An aspartate on a helix of the target, a bacterial RidA family protein, is the landmark of this binding site. It hydrogen-bonds to both the backbone and a side chain of a strand in a 77-residue minibinder. Beside it lies a patch of valine and aromatic rings, fringed by charged residues.

Target sequence: MLDIHNIWQAFVLSVFLVSAPGMTYTVYMTLYTISGGGRFEKAGSYCRVKRVGPFVFVAGLTSMQANGKVYAPYEIYRQSVFIFDKIEDLLAEVGCKMRHIVRTRAFVTDMRDAGGFIRCHGEVFKGIEPVLTGVQAGLTTPGMMVEIEVDAIIHGKKGKISLK

Starting binder: RKFRFEKKEGDVLFKMTIDVDKDGNASAFGSVERNGNKRSHVISDRKVETMDDLKKMAKEMLSKFEKWLKDLDEDDE

The predicted pose of the binder on its target:
């Protein structure tokens, strides 16, 4: 039987163990998967937040509220504040802070309105300065003006990274 | 209904608005600014039935900003 030693162990383990010069081994790393609660997550095999060691990825968030209503419809600055508040809370769940964000990507419904997002981003990331890409795209619900995703690398002030 | 609060204390400016609908569903939007550093914050999905509920939301917002200001000072070292 192919699963006596469980081929899933090789799939789940994403680290190398190092024991001798010139050898590469799997090292166990922190692994978190945070659900966004969406009904299609299982069918599509996706999640809201994934952490592997110091590397953290947050799927795109919008201003959709738990009650099914868009927060601050057509107000991109307020929507951006709302989204970064949610991102901050999600990062905290996996031991990550806003200062660890190295990349932001924004999908805006109309680039003519991007100024409000840029102002919010400037306030949030003053002194952090992640790389940023913004593009125009359609979003799922009328009144949504922006969707934001982020990548982070947990690091100390001198850029020190732990793979654990 | 809208309830607006603004306070300047030294070099710190606080602003917030709390919106409450007819069913008592409420959200707050606020900001704090000090020496060119600004942060805004949203509190949503709250229920406000009394003045004490409003005071609680305002206190929650101020506590968030006090924590942010403290973190900002620590990061400046």
């Amino acid at each position: 039987m192919l699963d006596i030693h469980n081929i899933w162990q090789a799939f789940v383990l994403s680290v190398f163990l190092v024991s001798a010069p010139g050898m590469t081994y799997t090292v166990y790393m922190t692994l978190y998967t945070i659900s966004g609660g969406g009904r299609f997550e299982k069918a599509g095999s996706y999640c809201r937040v994934k952490r592997v060691g110091p590397f953290v990825f947050v799927a795109g968030l919008t201003s959709m509220q738990a009650n099914g209503k868009v927060y601050a419809p057509y107000e991109i600055y307020r929507q951006s504040v709302f989204i970064f508040d949610k991102i901050e809370d999600l990062l905290a769940e996996v031991g990550c802070k806003m200062r660890h964000i190295v990349r932001t990507r924004a999908f805006v419904t109309d680039m003519r309105d991007a100024g409000g997002f840029i102002r919010c981003h400037g306030e949030v990331f003053k002194g952090i300065e992640p790389v940023l890409t913004g593009v125009q795209a359609g979003l799922t619900t009328p009144g949504m003006m922006v969707e934001i995703e982020v990548d982070a690398i947990i690091h100390g002030k001198k850029g020190k990274i732990s793979l654990k | 209904r809208k309830f607006r609060f603004e306070k300047k204390e030294g070099d710190v400016l606080f602003k917030m608005t709390i919106d409450v609908d007819k069913d008592g569903n409420a959200s707050a939007f606020g900001s704090v600014e000090r020496n060119g550093n600004k942060r805004s914050h949203v509190i949503s999905d709250r229920k406000v039935e009394t003045m004490d509920d409003l005071k609680k939301m305002a206190k929650e917002m101020l506590s968030k900003f006090e924590k942010w200001l403290k973190d900002l000072d620590e990061d400046d070292e």

That aspartate is the target's Asp85, and its partners are His41 and Val42 on the binder's fourth strand. Binder residues Phe29, Ser40 and Val42 gather around the target's Val81. Every mutation below is in the binder, and each mutant is built from and compared with the current lead, the best design so far. All structures and binding outcomes here come from prediction, and none has been measured.

## Mutant 1: Glu77 to Gln

Glu77, the binder's last residue, has no lasting contact with the target. Changing it to Gln leaves predicted affinity about the same, so the starting design remains the current lead. The neutral amide only grazes the target's Lys157.

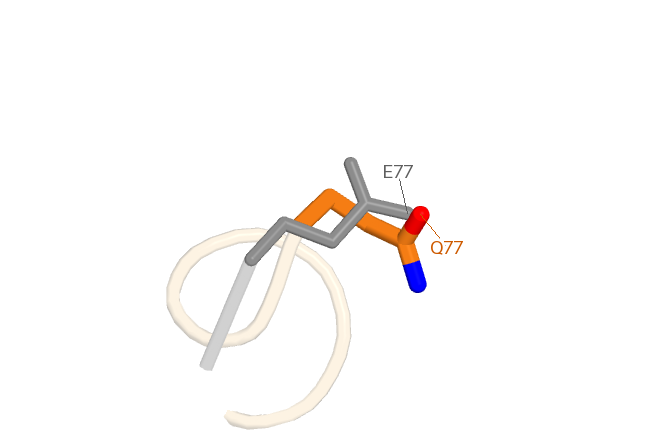
Glu77 to Gln, with the old side chain gray and the new one orange; target residues are blue in close-ups, though none is near enough to appear here. Throughout, dashed lines are the polar contacts of just the one model drawn; some don't hold up in repeat predictions, and the text doesn't count them.

## Mutant 2: Phe14 to Met, Asn35 to Asp

Neither Phe14, on the second strand, nor Asn35, in a loop, is in regular touch with the target. Computed binding goes up, and both mutations enter the current lead.

The new residues stay off the interface too. Elsewhere, binder Ser44 gains a hydrogen bond to target Gln65, and binder Glu74 a salt bridge to target Lys97. The target's Glu88 loses its bridge to binder Lys64 and acquires a like-charged neighbour, binder Asp71. The benefit seems indirect and cannot be assigned to either mutation.

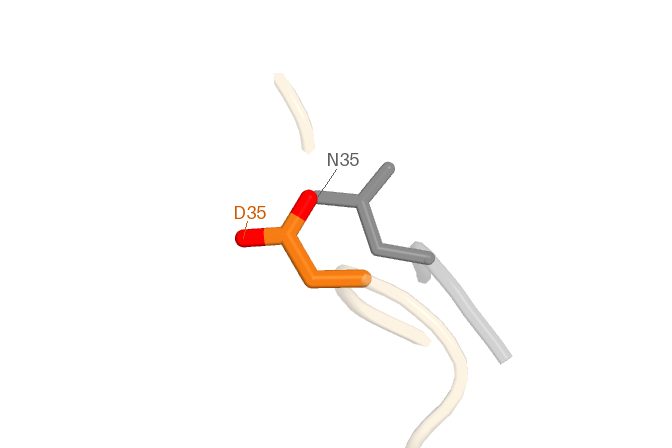
Asn35 to Asp, with no target residue close enough to draw.

## Mutant 3: Ser40 to Val

Ser40 hydrogen-bonds to the target's Tyr77 and rests against its Val81. With Val here, predicted binding is far weaker, and the mutant is dropped. No reliable bound arrangement emerges. Valine has no hydroxyl and adds a branch, so it may both lose the hydrogen bond and crowd the site.

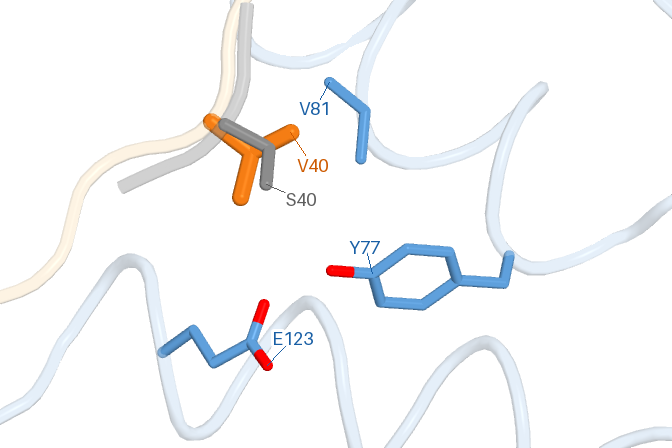
Ser40 to Val, beside target Tyr77, Val81 and Glu123.

## Mutant 4: Val42 to Leu

Val42 nestles among the target's Tyr71, Val81 and Phe82 while its backbone bonds to Asp85. Predicted affinity decreases sharply with Leu, so Val stays. The binder's placement becomes uncertain. Leucine is just one carbon larger, but its longer reach could push the strand away from Asp85.

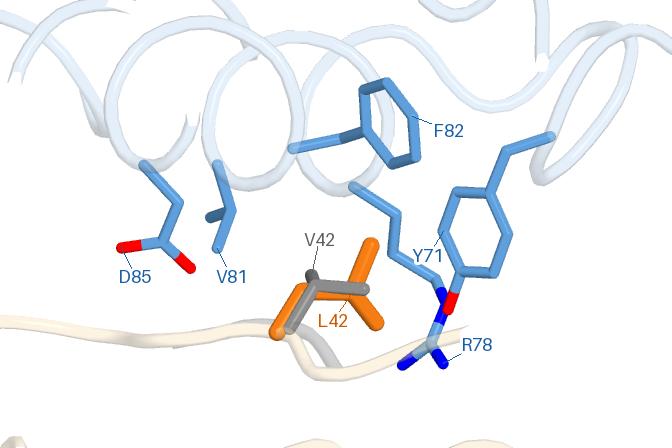
Val42 to Leu, among target Tyr71, Arg78, Val81, Phe82 and Asp85.

## Mutant 5: Leu62 to Glu, Glu77 to Gln

Leu62, on the binder's helix, makes no consistent target contact, and Glu77 now brushes the target's Lys157. Computed binding holds roughly level, leaving the current lead in place.

Glu62 remains off the interface, and Gln77 keeps the same faint touch. Binder Asp71 is no longer near target Glu88, but binder Glu74 loses its bridge to target Lys97, and these effects may offset each other.

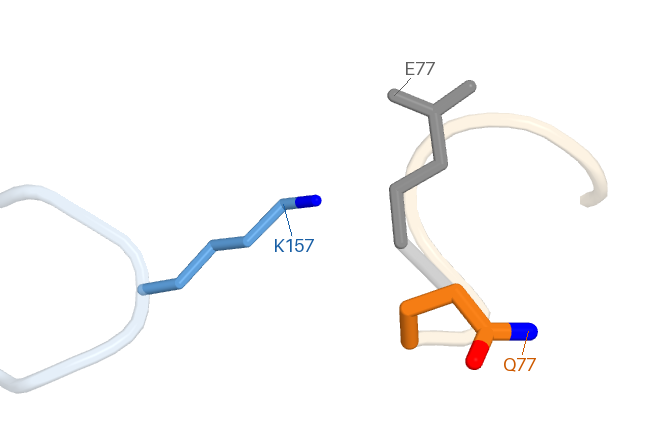
Glu77 to Gln, near target Lys157.

## Mutant 6: Phe29 to Tyr, His41 to Phe, Glu77 to Gln

Phe29, on the third strand, lies against the target's Tyr77, Arg78 and Val81. His41 hydrogen-bonds to target Asp85, and Glu77 skims target Lys157. The triple mutant underperforms badly in silico and is set aside.

There is no dependable complex to inspect. Since Gln77 made little difference earlier, suspicion falls on the rings: Phe41 cannot supply histidine's hydrogen bond, and Tyr29 brings a hydroxyl to a largely nonpolar contact. Either or both could be responsible.

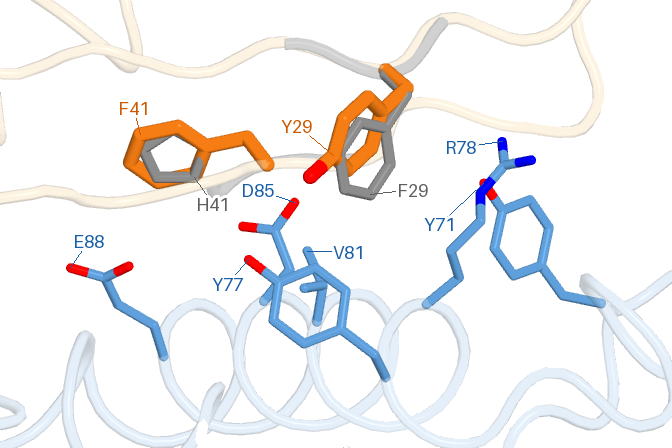
Phe29 to Tyr and His41 to Phe, with target Tyr71, Tyr77, Arg78, Val81, Asp85 and Glu88.

## Mutant 7: Ser40 to Arg

Here the serine that meets target Tyr77 and Val81 becomes long and positively charged. Computed binding goes down steeply, and Ser40 is retained. The prediction cannot place this binder with confidence. Valine and arginine have little in common except being larger than serine and lacking its hydroxyl, which suggests a tight spot suited to a small hydrogen-bonding group.

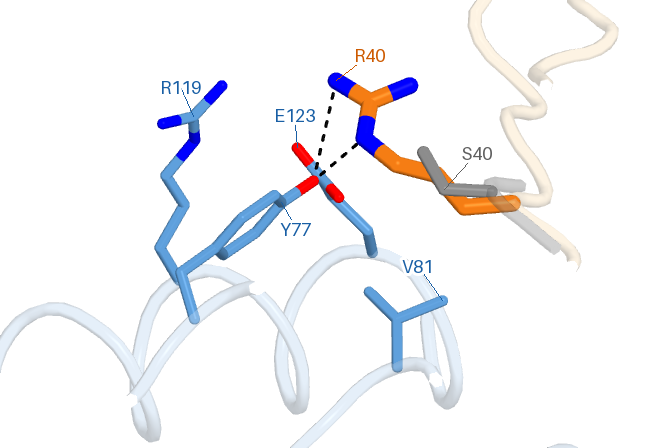
Ser40 to Arg, with target Tyr77, Val81, Arg119 and Glu123.

## Mutant 8: Asn37 to Arg, Val42 to Phe

Asn37, on the fourth strand, lightly touches target Lys126, while Val42 occupies the patch formed by target Tyr71, Val81 and Phe82. Predicted binding is much weaker, and neither mutation is kept.

No trustworthy binding mode is found. An oversized ring at position 42 would fit the leucine result, though Arg37 might also repel Lys126.

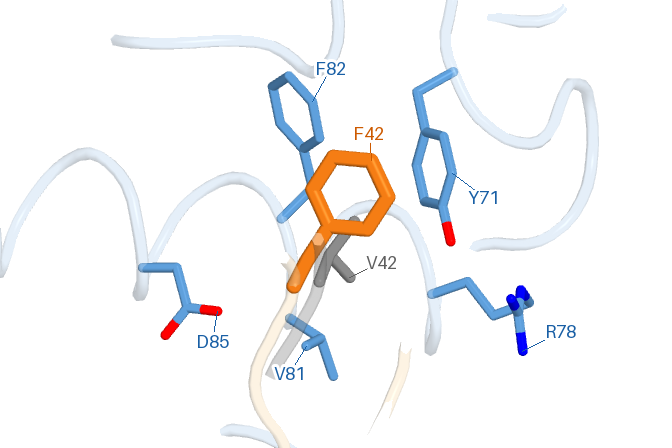
Val42 to Phe, among target Tyr71, Arg78, Val81, Phe82 and Asp85.

## Mutant 9: Val42 to Met, Glu77 to Gln

Val42, in that same hydrophobic patch, changes along with Glu77, at the edge of target Lys157. Predicted affinity decreases, so the current lead stands.

Met42 preserves valine's packing partners and the backbone bond to target Asp85, and binder Gln77 and Glu74 gain backbone hydrogen bonds with Lys157. These contacts do not explain the decline. Perhaps flexible methionine adapts to a valine-sized space more easily than Leu or Phe, but still at a cost.

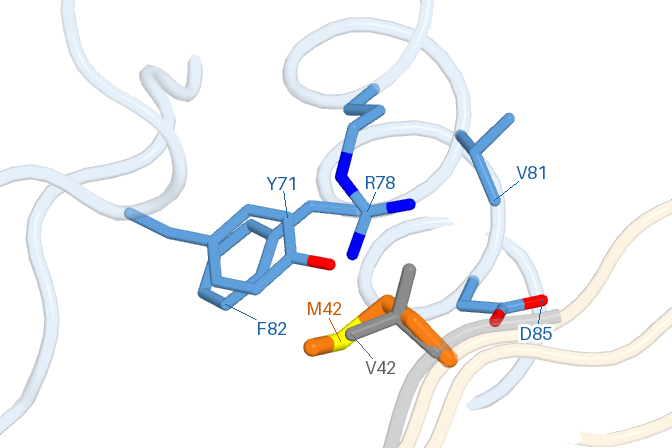
Val42 to Met, surrounded by target Tyr71, Arg78, Val81, Phe82 and Asp85.

## Mutant 10: Leu13 to His

Leu13 sits on the second strand without a stable target partner. The His mutant outperforms the current lead in silico and takes its place. His13 finds no partner either, although binder Asp76 now leans on target Gly156. Any link between these distant positions is presumably indirect.

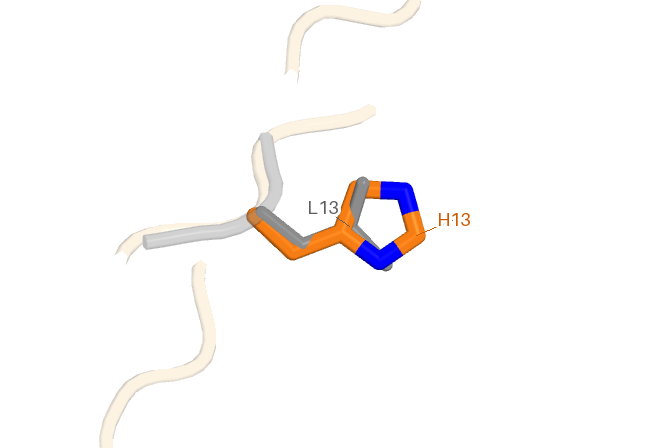
Leu13 to His, with no target residue within drawing range.

## Mutant 11: Phe29 to Tyr, Glu74 to Asn

In the current lead, Phe29 presses against target Arg78 and Val81, and Glu74, on the helix, pairs with target Lys97. Computed binding falls a long way, and the mutant is discarded.

Tyr29 keeps only Val81, and Asn74 has no persistent contact. Binder Ser44, Asp45 and Asp76 also let go of target Gln65, Asn67 and Gly156, respectively. Both mutants carrying Tyr29 have fared poorly, but neither isolates it, and the missing salt bridge may matter here.

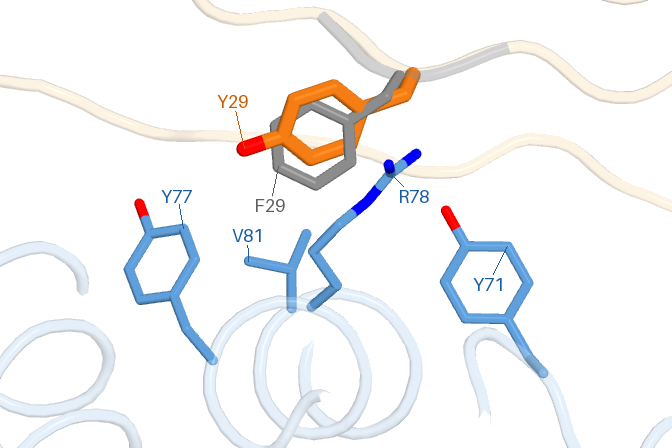
Phe29 to Tyr, facing target Tyr71, Tyr77, Arg78 and Val81.

## Mutant 12: Asn37 to Tyr, Glu77 to Gln

Both original residues make only glancing contact, Asn37 with target Lys126 and Glu77 with target Gly156 and Lys157. Predicted binding is stronger, and the pair is carried forward.

Tyr37 now lies against Lys126, plausibly because a flat ring suits lysine's hydrocarbon stem. Gln77 rests on Lys157 and hydrogen-bonds to target Arg99. Binder Asp71 gains a salt bridge to target Lys97, while binder Asp76 loses its hold on Arg99 and Gly156. The earlier neutral results for Gln77 point toward Tyr37, but Gln77's new contacts leave the credit unsettled.

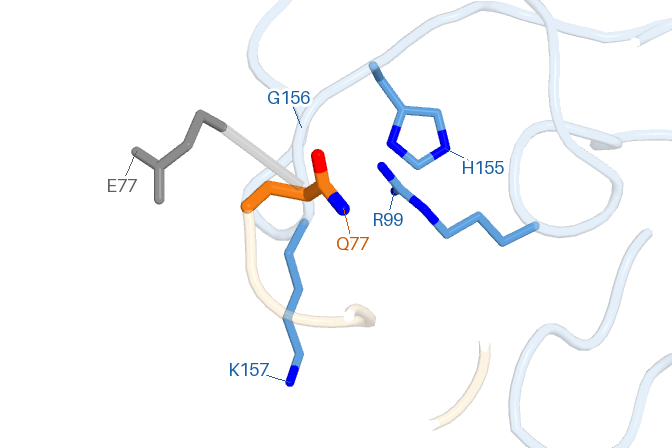
Glu77 to Gln, with target Arg99, His155, Gly156 and Lys157.

## Mutant 13: Leu54 to Val, Trp68 to Tyr, Asp76 to Ala

Of these helix residues, only Asp76 reaches the target, just brushing Lys157. Predicted affinity increases, and all three mutations join the current lead.

Val54 and Tyr68 stay clear of the target, and Ala76 keeps the light touch. Binder Glu74 and Gln77 gain backbone hydrogen bonds with Lys157, though Gln77 stops packing against it. The end of the helix may be settling differently, but no single mutation can be credited.

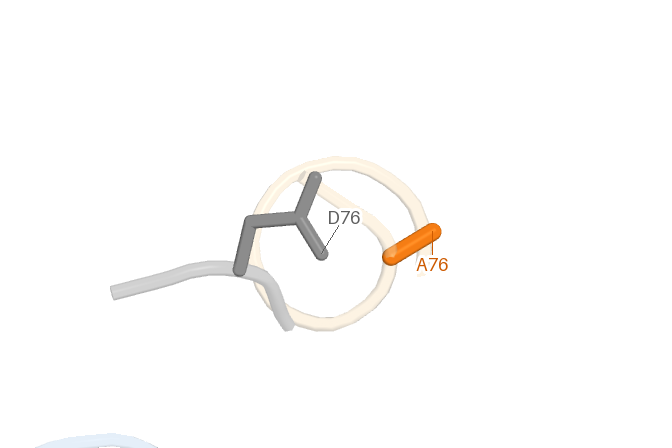
Asp76 to Ala, with the old binder overlaid on the new pose and no target residue near enough to show.

## Mutant 14: Arg4 to Asp, Asp23 to Lys, Ile43 to Val

Arg4 is on the first strand, Asp23 in a loop and Ile43 on the fourth strand, and none steadily engages the target. Together the mutations raise computed binding, making this the current lead. Their new side chains do not engage the target either, so the contacts leave the gain unexplained.

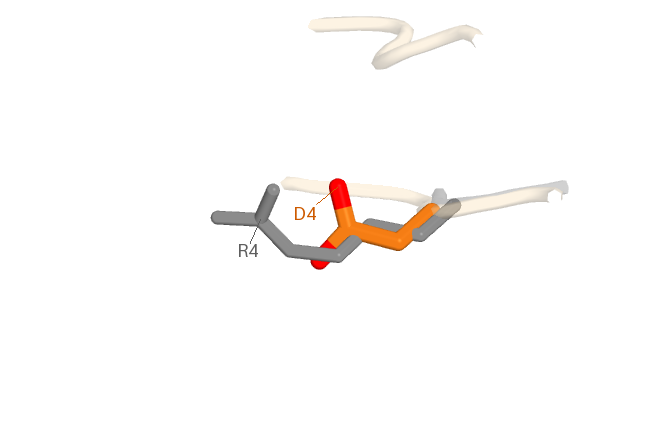
Arg4 to Asp, with no target residue close enough to appear.

## Mutant 15: Ser27 to Val, His41 to Tyr

Ser27, on the third strand, just reaches target Tyr71. His41 both hydrogen-bonds to and lies against target Asp85. This mutant underperforms in silico and is not kept.

Val27 makes fuller contact with Tyr71. Tyr41 still touches Asp85 but hydrogen-bonds to target Glu88 instead, and Asp85 trades its salt bridge with binder Arg39 for one with binder Lys64. Disturbing this network may outweigh the added packing, though the two mutations are not tested separately.

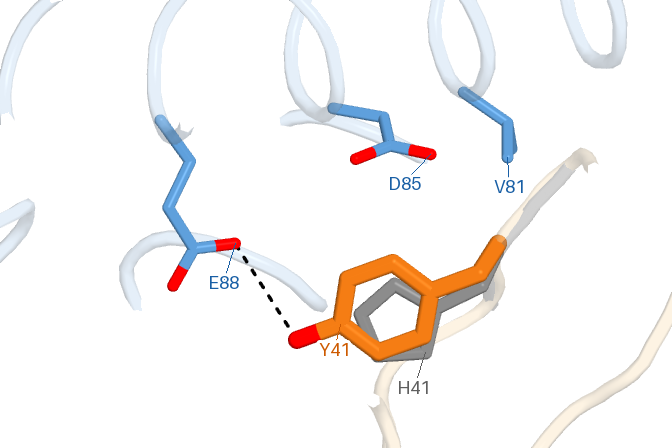
His41 to Tyr, beside target Val81, Asp85 and Glu88.

## Mutant 16: Arg39 to Leu

From the fourth strand, Arg39 forms salt bridges with the target's Asp85 and Glu88 and rests on its Val124. Leu brings a large decrease in predicted affinity, so Arg stays.

Leu39 holds on to none of these partners. Binder Lys64 replaces binder Lys67 at Glu88, and binder Glu74 and Asp75 lose their bridge to target Lys97 and packing on target Arg99, respectively. The acidic patch probably needs arginine's charge and reach.

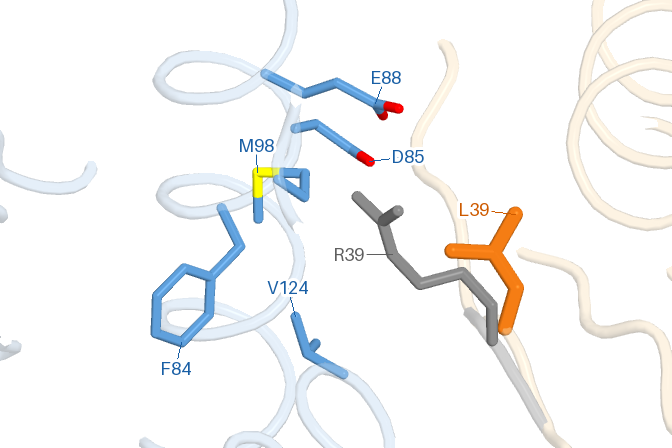
Arg39 to Leu, with target Phe84, Asp85, Glu88, Met98 and Val124.

## Mutant 17: Glu74 to Asp

Glu74 has a salt bridge to target Lys97 and a backbone hydrogen bond with target Lys157. Shortening it to Asp leaves predicted binding essentially unchanged, and the current lead keeps Glu. The backbone bond survives while the bridge disappears, suggesting that this bridge contributes little here.

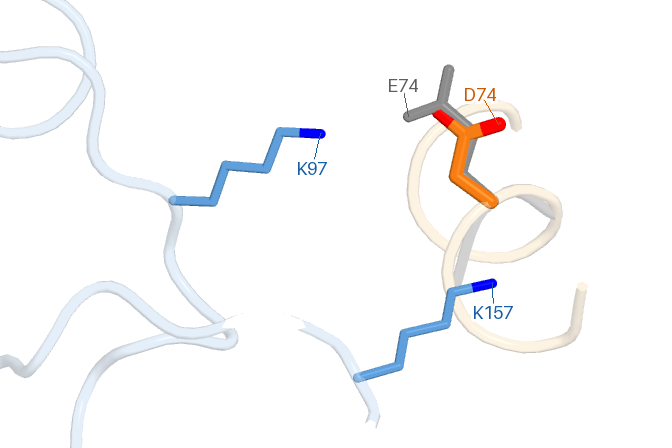
Glu74 to Asp, near target Lys97 and Lys157.

## The resulting design

The best design overall is mutant 14, which far outperforms the starting binder in silico and has a confidently predicted interface. It combines the mutations of mutants 2, 10, 12, 13 and 14, most of them at positions with no lasting target contact.

Final binder: RKFDFEKKEGDVHMKMTIDVDKKGNASAFGSVERDGYKRSHVVSDRKVETMDDVKKMAKEMLSKFEKYLKDLDEDAQ

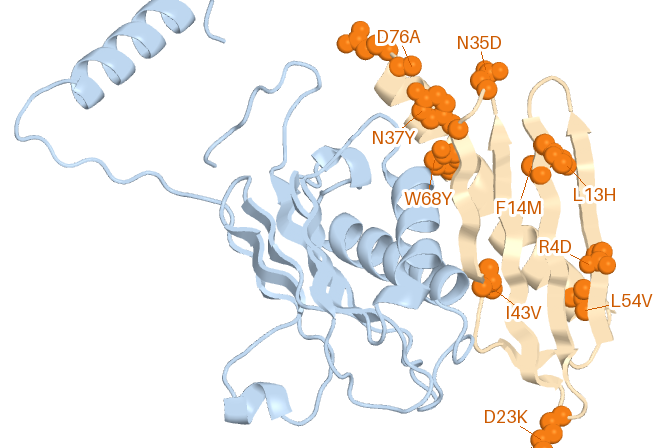
The whole final complex, with the target pale blue, the binder pale orange and side chains that differ from the start as orange spheres.

## What this target wants

The predictions favor a strand laid against the target helix bearing Val81 and Asp85, with closely fitted side chains. Binder position 40 suits a small hydroxyl residue, Ser, that bonds to target Tyr77. Position 42 suits compact, hydrophobic Val, which meets target Tyr71, Val81 and Phe82 while its backbone bonds to Asp85. Position 39 calls for a long positive side chain, Arg, spanning target Asp85 and Glu88. A hydrogen-bonding His at 41 and a nonpolar Phe at 29 also appear preferred, though they are only ever changed alongside other residues.

The rim looks more adaptable. The favored design puts Tyr37 against target Lys126 and pairs binder Lys38, Lys67 and Asp75 with target Glu123, Glu88 and Arg99, respectively. Either acidic residue serves at binder position 74.

The predictions argue against extra bulk at binder positions 40 and 42, against trading Arg39 for a hydrophobic residue and, more tentatively, against swapping the rings at 29 and 41. They favor preserving that centre and seeking gains at the rim and in the body of the binder.